# Pairing with a strand edge on the kinase CpsD

An exposed strand edge offers backbone hydrogen bonds, but water already satisfies them. A binder has to replace that water and also fit its side chains to the mixed polar and greasy surfaces on either side. That is the problem at this site on CpsD, a tyrosine-protein kinase from Lactobacillaceae.

Target sequence: MAIFKKKSNGLQPVAAANLFTLNNPSAVATEQIKTIRTNISFSQEAQNLQTIMITSTVASEGKSTIAANLAVEFAHAGKNTLLIDTDLRRSTVDRTFGMHGTTKGLTSYLVHRFEELTDVIHETEVENLSVIPSGPIPPNPAELIASQGMKDVLTQLKESFDLVIVDAPPLLPVTDGQIMSNMVDGVVLVVRQNHTLKAGVKEAKQTLENAKANILGVVFNDVESSNDSGYYGEGHYDNNEQ

Starting minibinder, 74 residues: MITIKELIEVLFDDEEEAEKLYQIFLKLLKKKKKKNDDDDDDGRRRIMIVLFKYGDKPTITVVPLEEEERRRRQ

The predicted pose of the binder on its target:
Amino acid sequence: MAIFKKKSNGLQPVAAANLFTLNNPSAVATEQIKTIRTNISFSQEAQNLQTIMITSTVASEGKSTIAANLAVEFAHAGKNTLLIDTDLRRSTVDRTFGMHGTTKGLTSYLVHRFEELTDVIHETEVENLSVIPSGPIPPNPAELIASQGMKDVLTQLKESFDLVIVDAPPLLPVTDGQIMSNMVDGVVLVVRQNHTLKAGVKEAKQTLENAKANILGVVFNDVESSNDSGYYGEGHYDNNEQ
Amino acid sequence: MITIKELIEVLFDDEEEAEKLYQIFLKLLKKKKKKNDDDDDDGRRRIMIVLFKYGDKPTITVVPLEEEERRRRQ
Repeated sequence: MAIFKKKSNGLQPVAAANLFTLNNPSAVATEQIKTIRTNISFSQEAQNLQTIMITSTVASEGKSTIAANLAVEFAHAGKNTLLIDTDLRRSTVDRTFGMHGTTKGLTSYLVHRFEELTDVIHETEVENLSVIPSGPIPPNPAELIASQGMKDVLTQLKESFDLVIVDAPPLLPVTDGQIMSNMVDGVVLVVRQNHTLKAGVKEAKQTLENAKANILGVVFNDVESSNDSGYYGEGHYDNNEQ
Repeated sequence: MITIKELIEVLFDDEEEAEKLYQIFLKLLKKKKKKNDDDDDDGRRRIMIVLFKYGDKPTITVVPLEEEERRRRQ
């Protein structure tokens, strides 16, 4: 896919995500993904979550790269993992996993071009990782996301996989993400500092709350540190029980 | 552009909780500066902040970036 534009909203053409967790497992970026995985795992154990949506406020905040690399890392940890691309307008999973242009995807299943969900589940070179690409772009993305068929897909996936990572559309431009957030067990919101305003983050949070989504956490991506912030670490707030 | 303090305040409705998390974040930043006040003052390095709540415990994790991460995909 080549969405060409000179310059409009800073949007980039859709491109394959970099699978650095597979190609460079010792990179700092891989450690970032492992940190997110650890936080999700604690939430998953506490709440028995099976479907976890990765979304963002707007496009180009890194959500699809994080979703794909999280799926790889959960598979590396031994979980039978399914990554599903529900960003029907700006899909990436087909490019990321070497099947760009495939007709065997979520939308073609939802419109009944395939009889079995397994017809659109693709194994990957990563052990324990399967994917469902978005499929052909439909004229009615929000209606497909809201459909009973989509709910049935998620139910079937929860029966077959230990974990389902949902690469979801951004929350602010369209309603697709809000609709999806009501159908999953938990949501992780990706925010990019130099790309998103405070009002946008507040609106995204409110969108998720209005959908009664289970917000697990936020990944604040690409944050420029100050002069005295060349530091890293982990801190927990406990009510004096630490 | 949203600040880290504003992000925490937007995400956590409880002002006491938000303030405590922000103070933990500041302590994490100061530990690095105190331990190794070297010429790695590429203070324009990028970090990732992971804010999760599991059980009744909100957590904040700061994950550093190396120079190579500044040129990462995005």

Every structure and binding outcome here is computed, and none is measured.

## The paired strand and its flanks

The binder's first strand runs along target residues 216 to 225. The first design puts glutamine in place of Glu6, leucine in place of Ile24 and phenylalanine in place of Tyr54. Glu6 lies against target Lys198, Tyr54 meets target Phe42 and Ser43, and Ile24 has no lasting contact. The set leaves predicted binding unchanged. The pose shifts and Phe54 also reaches target Asn39, so the hydroxyl seems dispensable.

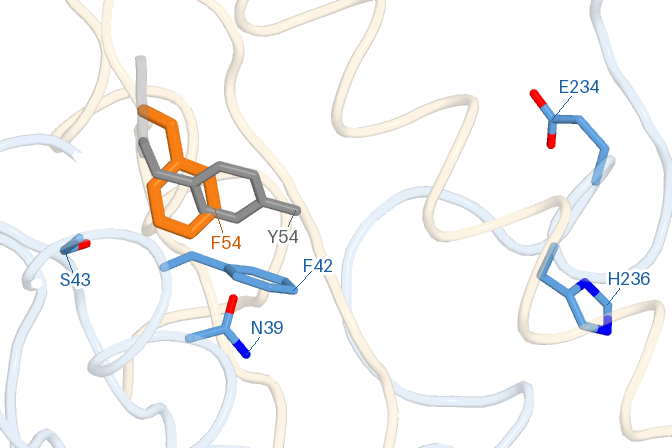
Phenylalanine (orange) in place of Tyr54 (gray), with target Asn39, Phe42 and Ser43 (blue). In every panel, a dashed line is a polar contact in that particular model; some don't hold up in repeat predictions, and the text doesn't count them.

Next comes valine in place of Ile47, which pairs with and rests on target Val223. Modelled binding resembles that of the running best. Valine keeps both contacts and adds target Ser225 in a shifted pose, probably because either β-branched residue suits a strand.

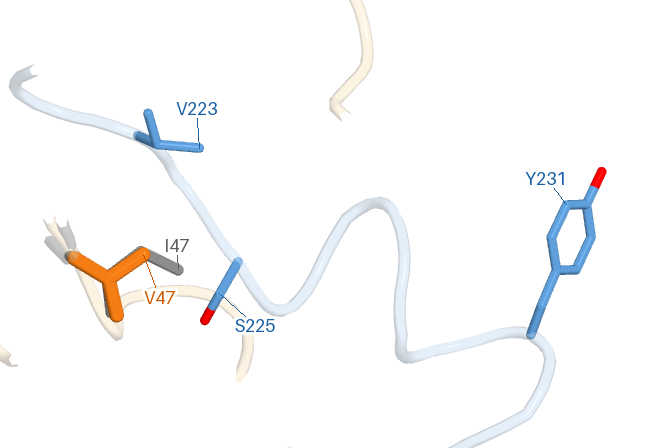
Valine in place of Ile47, near target Val223 and Ser225.

That valine returns with aspartate in place of Glu6, beside target Lys198, and tyrosine in place of Glu69, which touches target Val28. The computed verdict is no change. Asp6 forms a salt bridge with Lys198 while Tyr69 leaves the surface, so gain and loss may cancel.

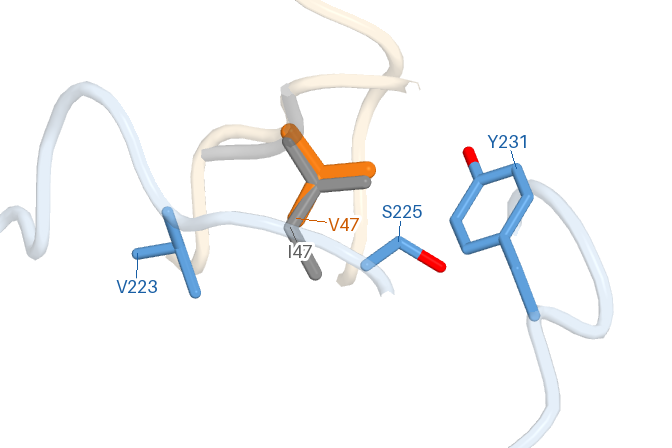
Valine in place of Ile47, with target Val223, Ser225 and Tyr231.

## The first helix and the strand beside it

Binder Leu11 touches target Val218 and hydrogen-bonds through its backbone to target Lys205. With methionine in place of Leu11, predicted binding improves, and this becomes the running best. Met11 lies against both residues, without the hydrogen bond, and binder Leu7 and Leu51 also settle onto Val218. The flexible, unbranched chain probably lets this hydrophobic cluster close up.

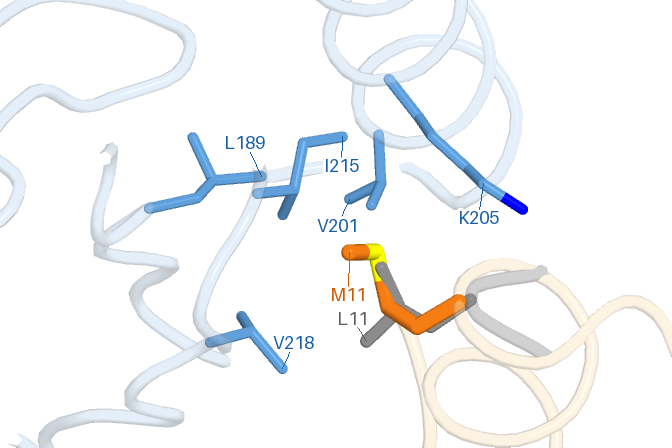
Methionine in place of Leu11, among target Leu189, Lys205 and Val218.

Now serine goes in place of Glu9, valine in place of Ile47 and proline in place of Phe52. Glu9 grazes target Lys198, Ile47 pairs with target Val223, and Phe52 nestles among target Asn39, Ile40, Val188, Leu216 and Gly217. The modelled hold is far looser. The pose shifts, Pro52 has no stable contact, Val47 pairs with target Phe220 instead, and binder Arg46 loses its salt bridge to target Asp222. Proline, which lacks an amide hydrogen and distorts strands, is the likeliest cause, though it is not tested alone.

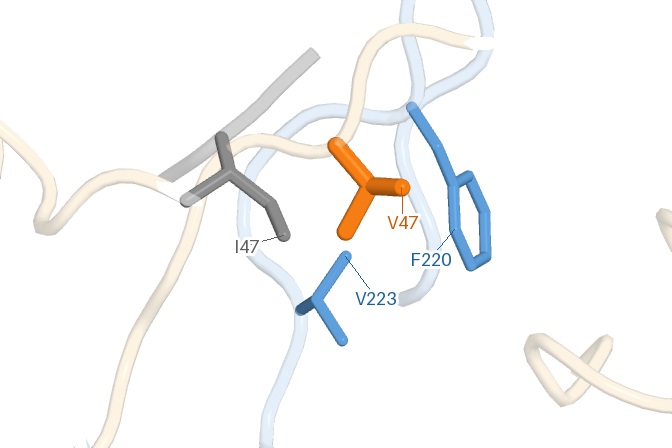
Valine in place of Ile47 near target Phe220 and Val223, with the old binder overlaid on the new pose.

## The ends of the binder

Binder Arg73, in the C-terminal helix, has no settled partner. Tyrosine in place of Arg73 leaves computed binding unchanged. The ring only brushes target Ala29, presumably burying too little surface to matter.

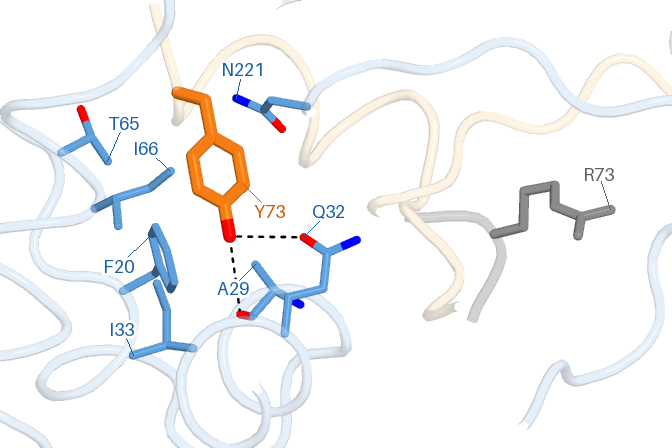
Tyrosine in place of Arg73 near target Phe20, Ala29 and Gln32, with the old binder overlaid on the new pose.

Another design has tyrosine in place of Met1, methionine in place of Thr3, leucine in place of Pro58 and tyrosine in place of Ile60. Met1 touches target Gln193 and Asn194, Pro58 touches target Tyr237, and Thr3 and Ile60 skim target Phe220 and Gly235, respectively. Predicted binding trails that of the running best. Tyr1 reaches target His195, and Leu58 and Tyr60 bond to the backbone of the target's tail. However, binder Met48 leaves target Ile36 and binder Val50 leaves target Asn39. Contacts with a probably mobile tail may be poor compensation.

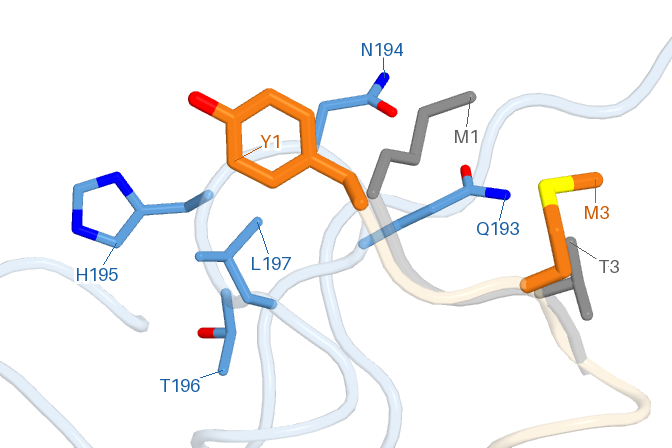
Tyrosine in place of Met1 and methionine in place of Thr3, by target Gln193, Asn194 and His195.

## The surfaces on either side of the strand

Take tyrosine in place of Leu7, alanine in place of Leu51 and phenylalanine in place of Leu65. Leu7 and Leu51 share target Val218, Leu7 also covers target Phe220, and Leu65 makes only glancing contacts. The predicted verdict is impairment. Tyr7 turns toward target Val191, Gln193 and Val201, the pose shifts, and neither it nor Ala51 packs against Val218. Ala51 keeps its backbone pairing, which suggests that the trouble lies in the broken hydrophobic cluster.

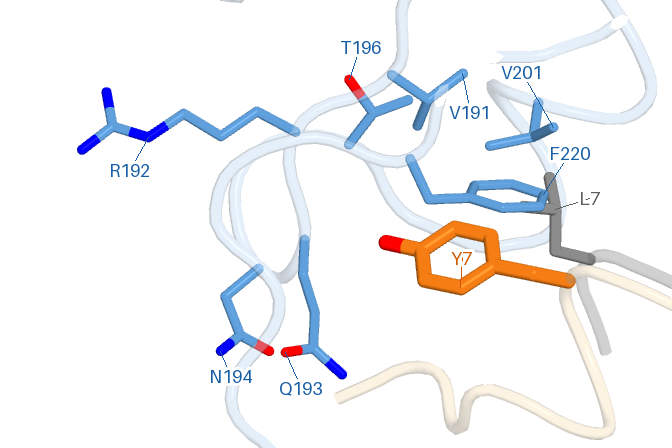
Tyrosine in place of Leu7, among target Val191, Gln193, Val201 and Phe220.

The next design combines tyrosine in place of Phe25, isoleucine in place of Leu51, phenylalanine in place of Val63 and tyrosine in place of Arg73. Leu51 sits on target Val218 and Val63 on target Gln32 and Thr35, while the other two lack steady partners. With these mutations, modelled binding improves, and all four are carried forward.

Tyr73 now lies among target Phe20, Ala29, Gln32, Thr65 and Ile66, hydrogen-bonding to Gln32 and the Ala29 backbone. Phe63 adds target Glu31, Ile51 keeps its contacts, and Tyr25 stays clear. Tyrosine suits such a partly polar pocket, but it gains nothing alone, so its companions may help seat it.

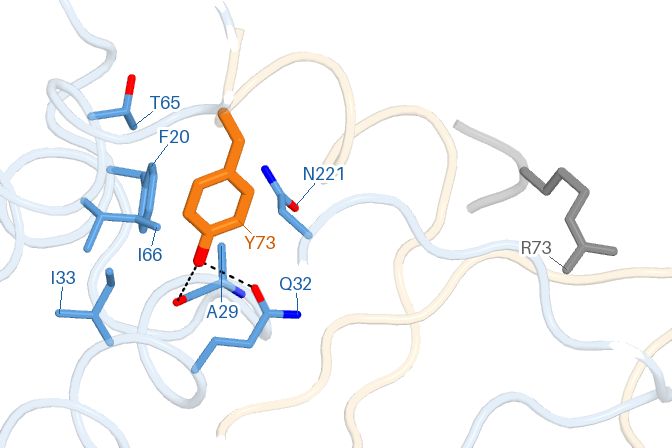
Tyrosine in place of Arg73 with target Phe20, Ala29, Gln32, Thr65 and Ile66, the old binder overlaid on the new pose.

Then come tyrosine in place of Phe12, serine in place of Pro64 and serine in place of Tyr73. Phe12 grazes target Lys205, Pro64 meets target Gln32 and Tyr232, and Tyr73 occupies its pocket. The computed hold is looser. Tyr12 still only grazes, Ser64 loses the backbone bond to Gln32, and Ser73 makes no lasting contact. The emptied pocket is a plausible cause, though losing proline's rigidity may contribute.

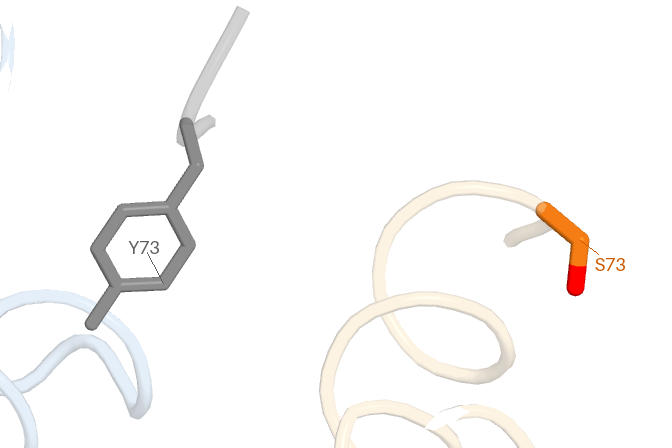
Serine in place of Tyr73, with no target residue near enough to draw.

## The middle of the paired strand

Binder Ile49 pairs with target Phe220 and leans on it. Leucine in place of Ile49 leaves predicted binding unchanged. Both contacts survive, so the exact branching seems unimportant here.

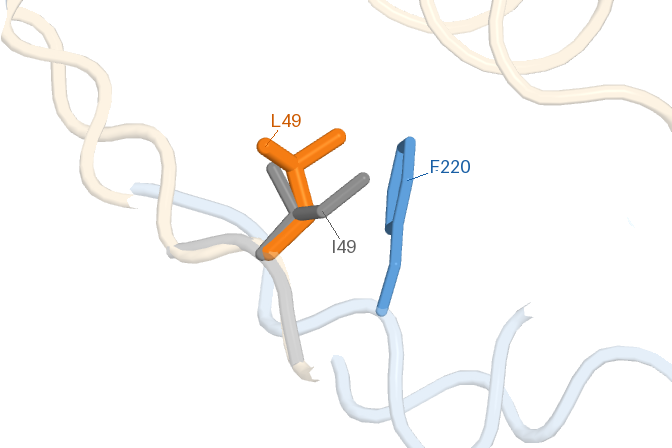
Leucine in place of Ile49, beside target Phe220.

Consider tyrosine in place of Ile47, isoleucine in place of Val50 and asparagine in place of Thr61. Ile47 rests on target Val223 and Ser225, Val50 on target Ile36 and Val219, and Thr61 on target Thr35. Modelled binding surpasses that of the running best, and all three are kept. In a shifted pose, Tyr47 retains the backbone pairing and Ser225, Ile50 spans Thr35 and Ile36, and Asn61 stays on Thr35. Binder Met48 gains target Asn221. The strand may fit better against the target's helix, but no single mutation can take the credit.

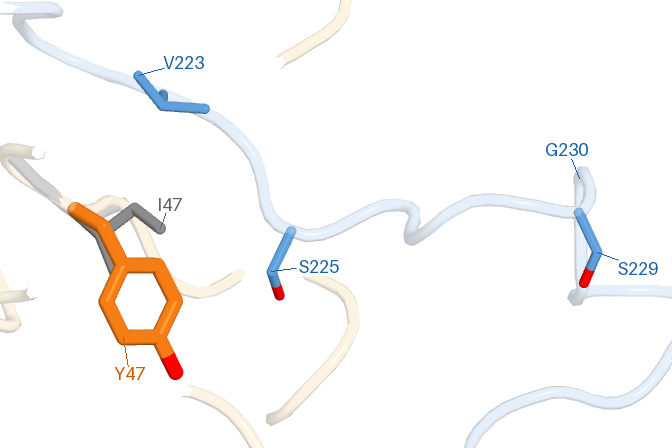
Tyrosine in place of Ile47, by target Val223 and Ser225.

Binder Met48 now touches target Gln32, Val219 and Asn221. If leucine goes in place of Met48, the expected verdict is no change. Leucine reaches the same residues, so a similar hydrophobic volume appears sufficient.

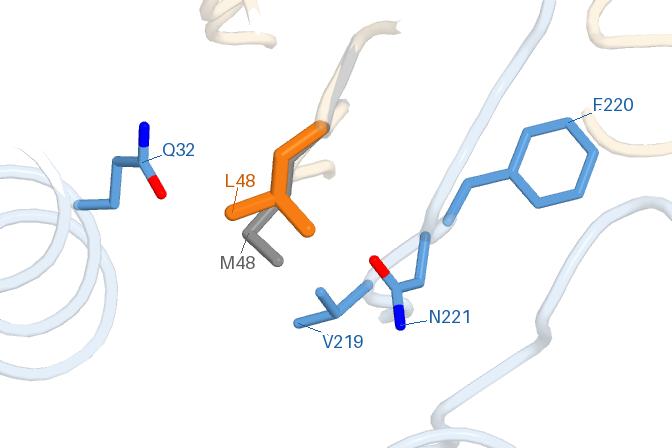
Leucine in place of Met48, with target Gln32, Val219 and Asn221.

## The rim of the interface

Here arginine goes in place of Met1, asparagine in place of Ile2, glutamate in place of Arg45 and glutamine in place of Phe63. Met1 touches target Gln193, and Ile2 covers target Lys198, Val201 and Phe220. Arg45 pairs with target Ser225, and Phe63 spans target Glu31, Gln32 and Thr35. Predicted binding holds steady. Arg1 forms a salt bridge with target Glu224, Asn2 bonds to nearby target backbone, Glu45 keeps the pairing, and Gln63 bonds to Thr35. The polar gains may offset the lost packing.

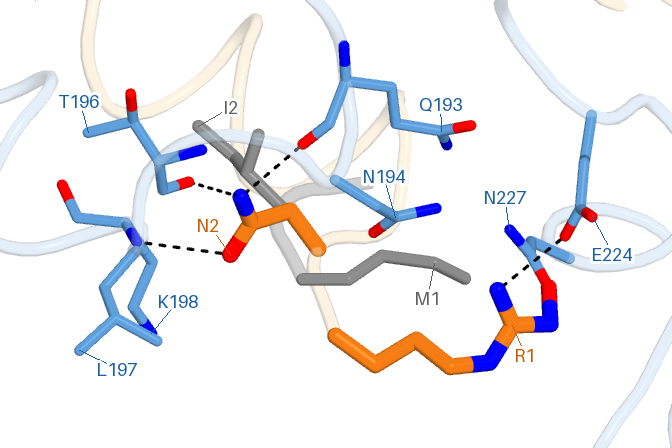
Arginine in place of Met1 and asparagine in place of Ile2, with target Gln193, Lys198 and Glu224.

Binder Leu26, in the second helix, makes no consistent contact. Methionine in place of Leu26 leaves the modelled hold as it was. It just reaches target Asp228 and Tyr231, probably too lightly to count.

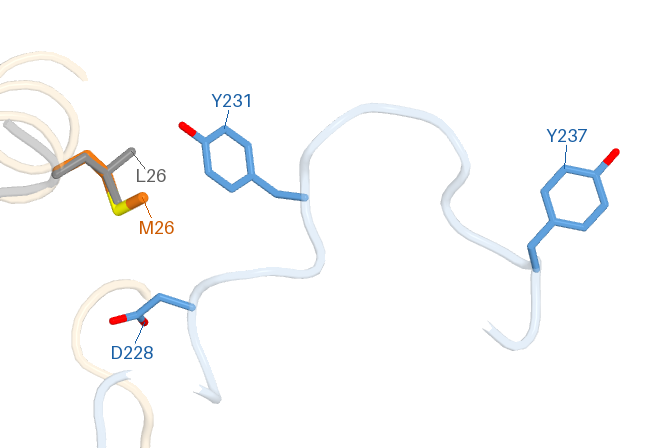
Methionine in place of Leu26, near target Asp228 and Tyr231.

## Along the target's helix

This design has isoleucine in place of Val10, isoleucine in place of Phe52 and lysine in place of Tyr54. Val10 touches target Lys198, Val201 and Lys202, Phe52 sits between the target's helix and sheet, and Tyr54 meets target Phe42 and Ser43. The mutations leave computed binding unchanged. Ile52 keeps only target Ile36 and Asn39, and Lys54 only Phe42. Gains in the first helix may compensate, as Ile10 packs against target Lys205 and binder Glu6 forms a salt bridge with Lys198.

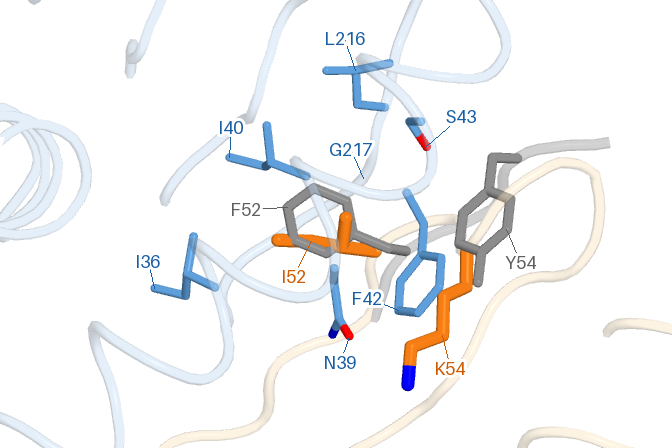
Isoleucine in place of Phe52 and lysine in place of Tyr54, with target Ile36, Asn39 and Phe42.

Isoleucine in place of Phe52 is also tried with histidine in place of Phe63, which covers target Glu31, Gln32 and Thr35, and leucine in place of Arg72, which touches target Phe20. Predicted binding resembles that of the running best. Ile52 retains only target Asn39, His63 bonds to Thr35, and Leu72 adds target Asn18. The ring at binder position 52 seems less essential than its contacts suggest.

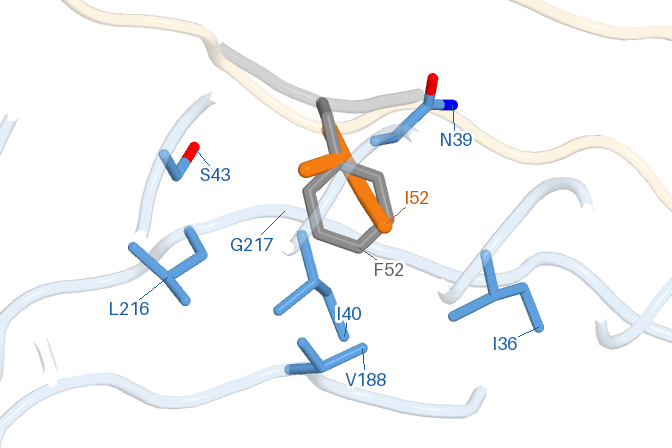
Isoleucine in place of Phe52, with target Asn39, Ile40, Val188 and Leu216.

## The whole interface

The best design overall is the one that introduces Tyr47, Ile50 and Asn61, on top of Met11, Tyr25, Ile51, Phe63 and Tyr73. It is predicted to bind far better than the start, with a confidently modelled interface.

Final sequence: MITIKELIEVMFDDEEEAEKLYQIYLKLLKKKKKKNDDDDDDGRRRYMIIIFKYGDKPTINVFPLEEEERRRYQ

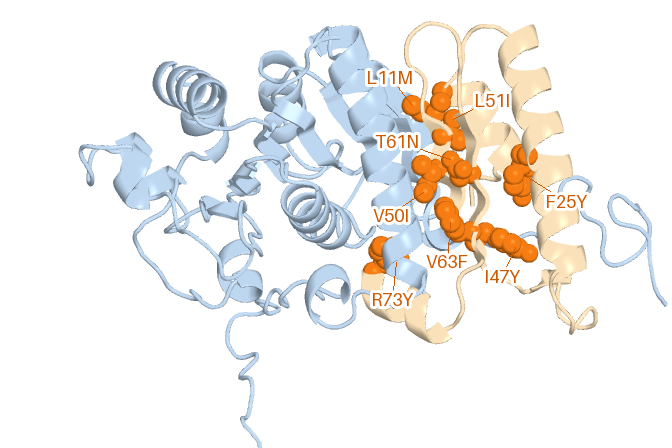
The final complex, with the target pale blue, the binder pale orange and the side chains that differ from the start as orange spheres.

The predictions favor an unbroken binder strand, pairing from about position 45 to 53 along the target's edge. They accept methionine or leucine at 48, isoleucine or leucine at 49 and 51, and phenylalanine or isoleucine at 52, with tyrosine at 47 and isoleucine at 50 in the best combination.

On one flank they favor aliphatic side chains at binder positions 7, 10 and 11, especially methionine at 11, over the patch around target Val201, Val218 and Phe220. On the other they favor tyrosine at 73, provided it sits in the pocket by target Phe20 and Ala29. Binder positions 1, 2, 6, 45, 54 and 63 tolerate polar replacements in the combinations tried.

The changes to avoid, each seen only alongside other mutations, are proline within the strand, a bulky ring at 7 with alanine at 51, and a small residue at 73 once the pocket is filled. Extra contacts with the target's tail bring no predicted benefit.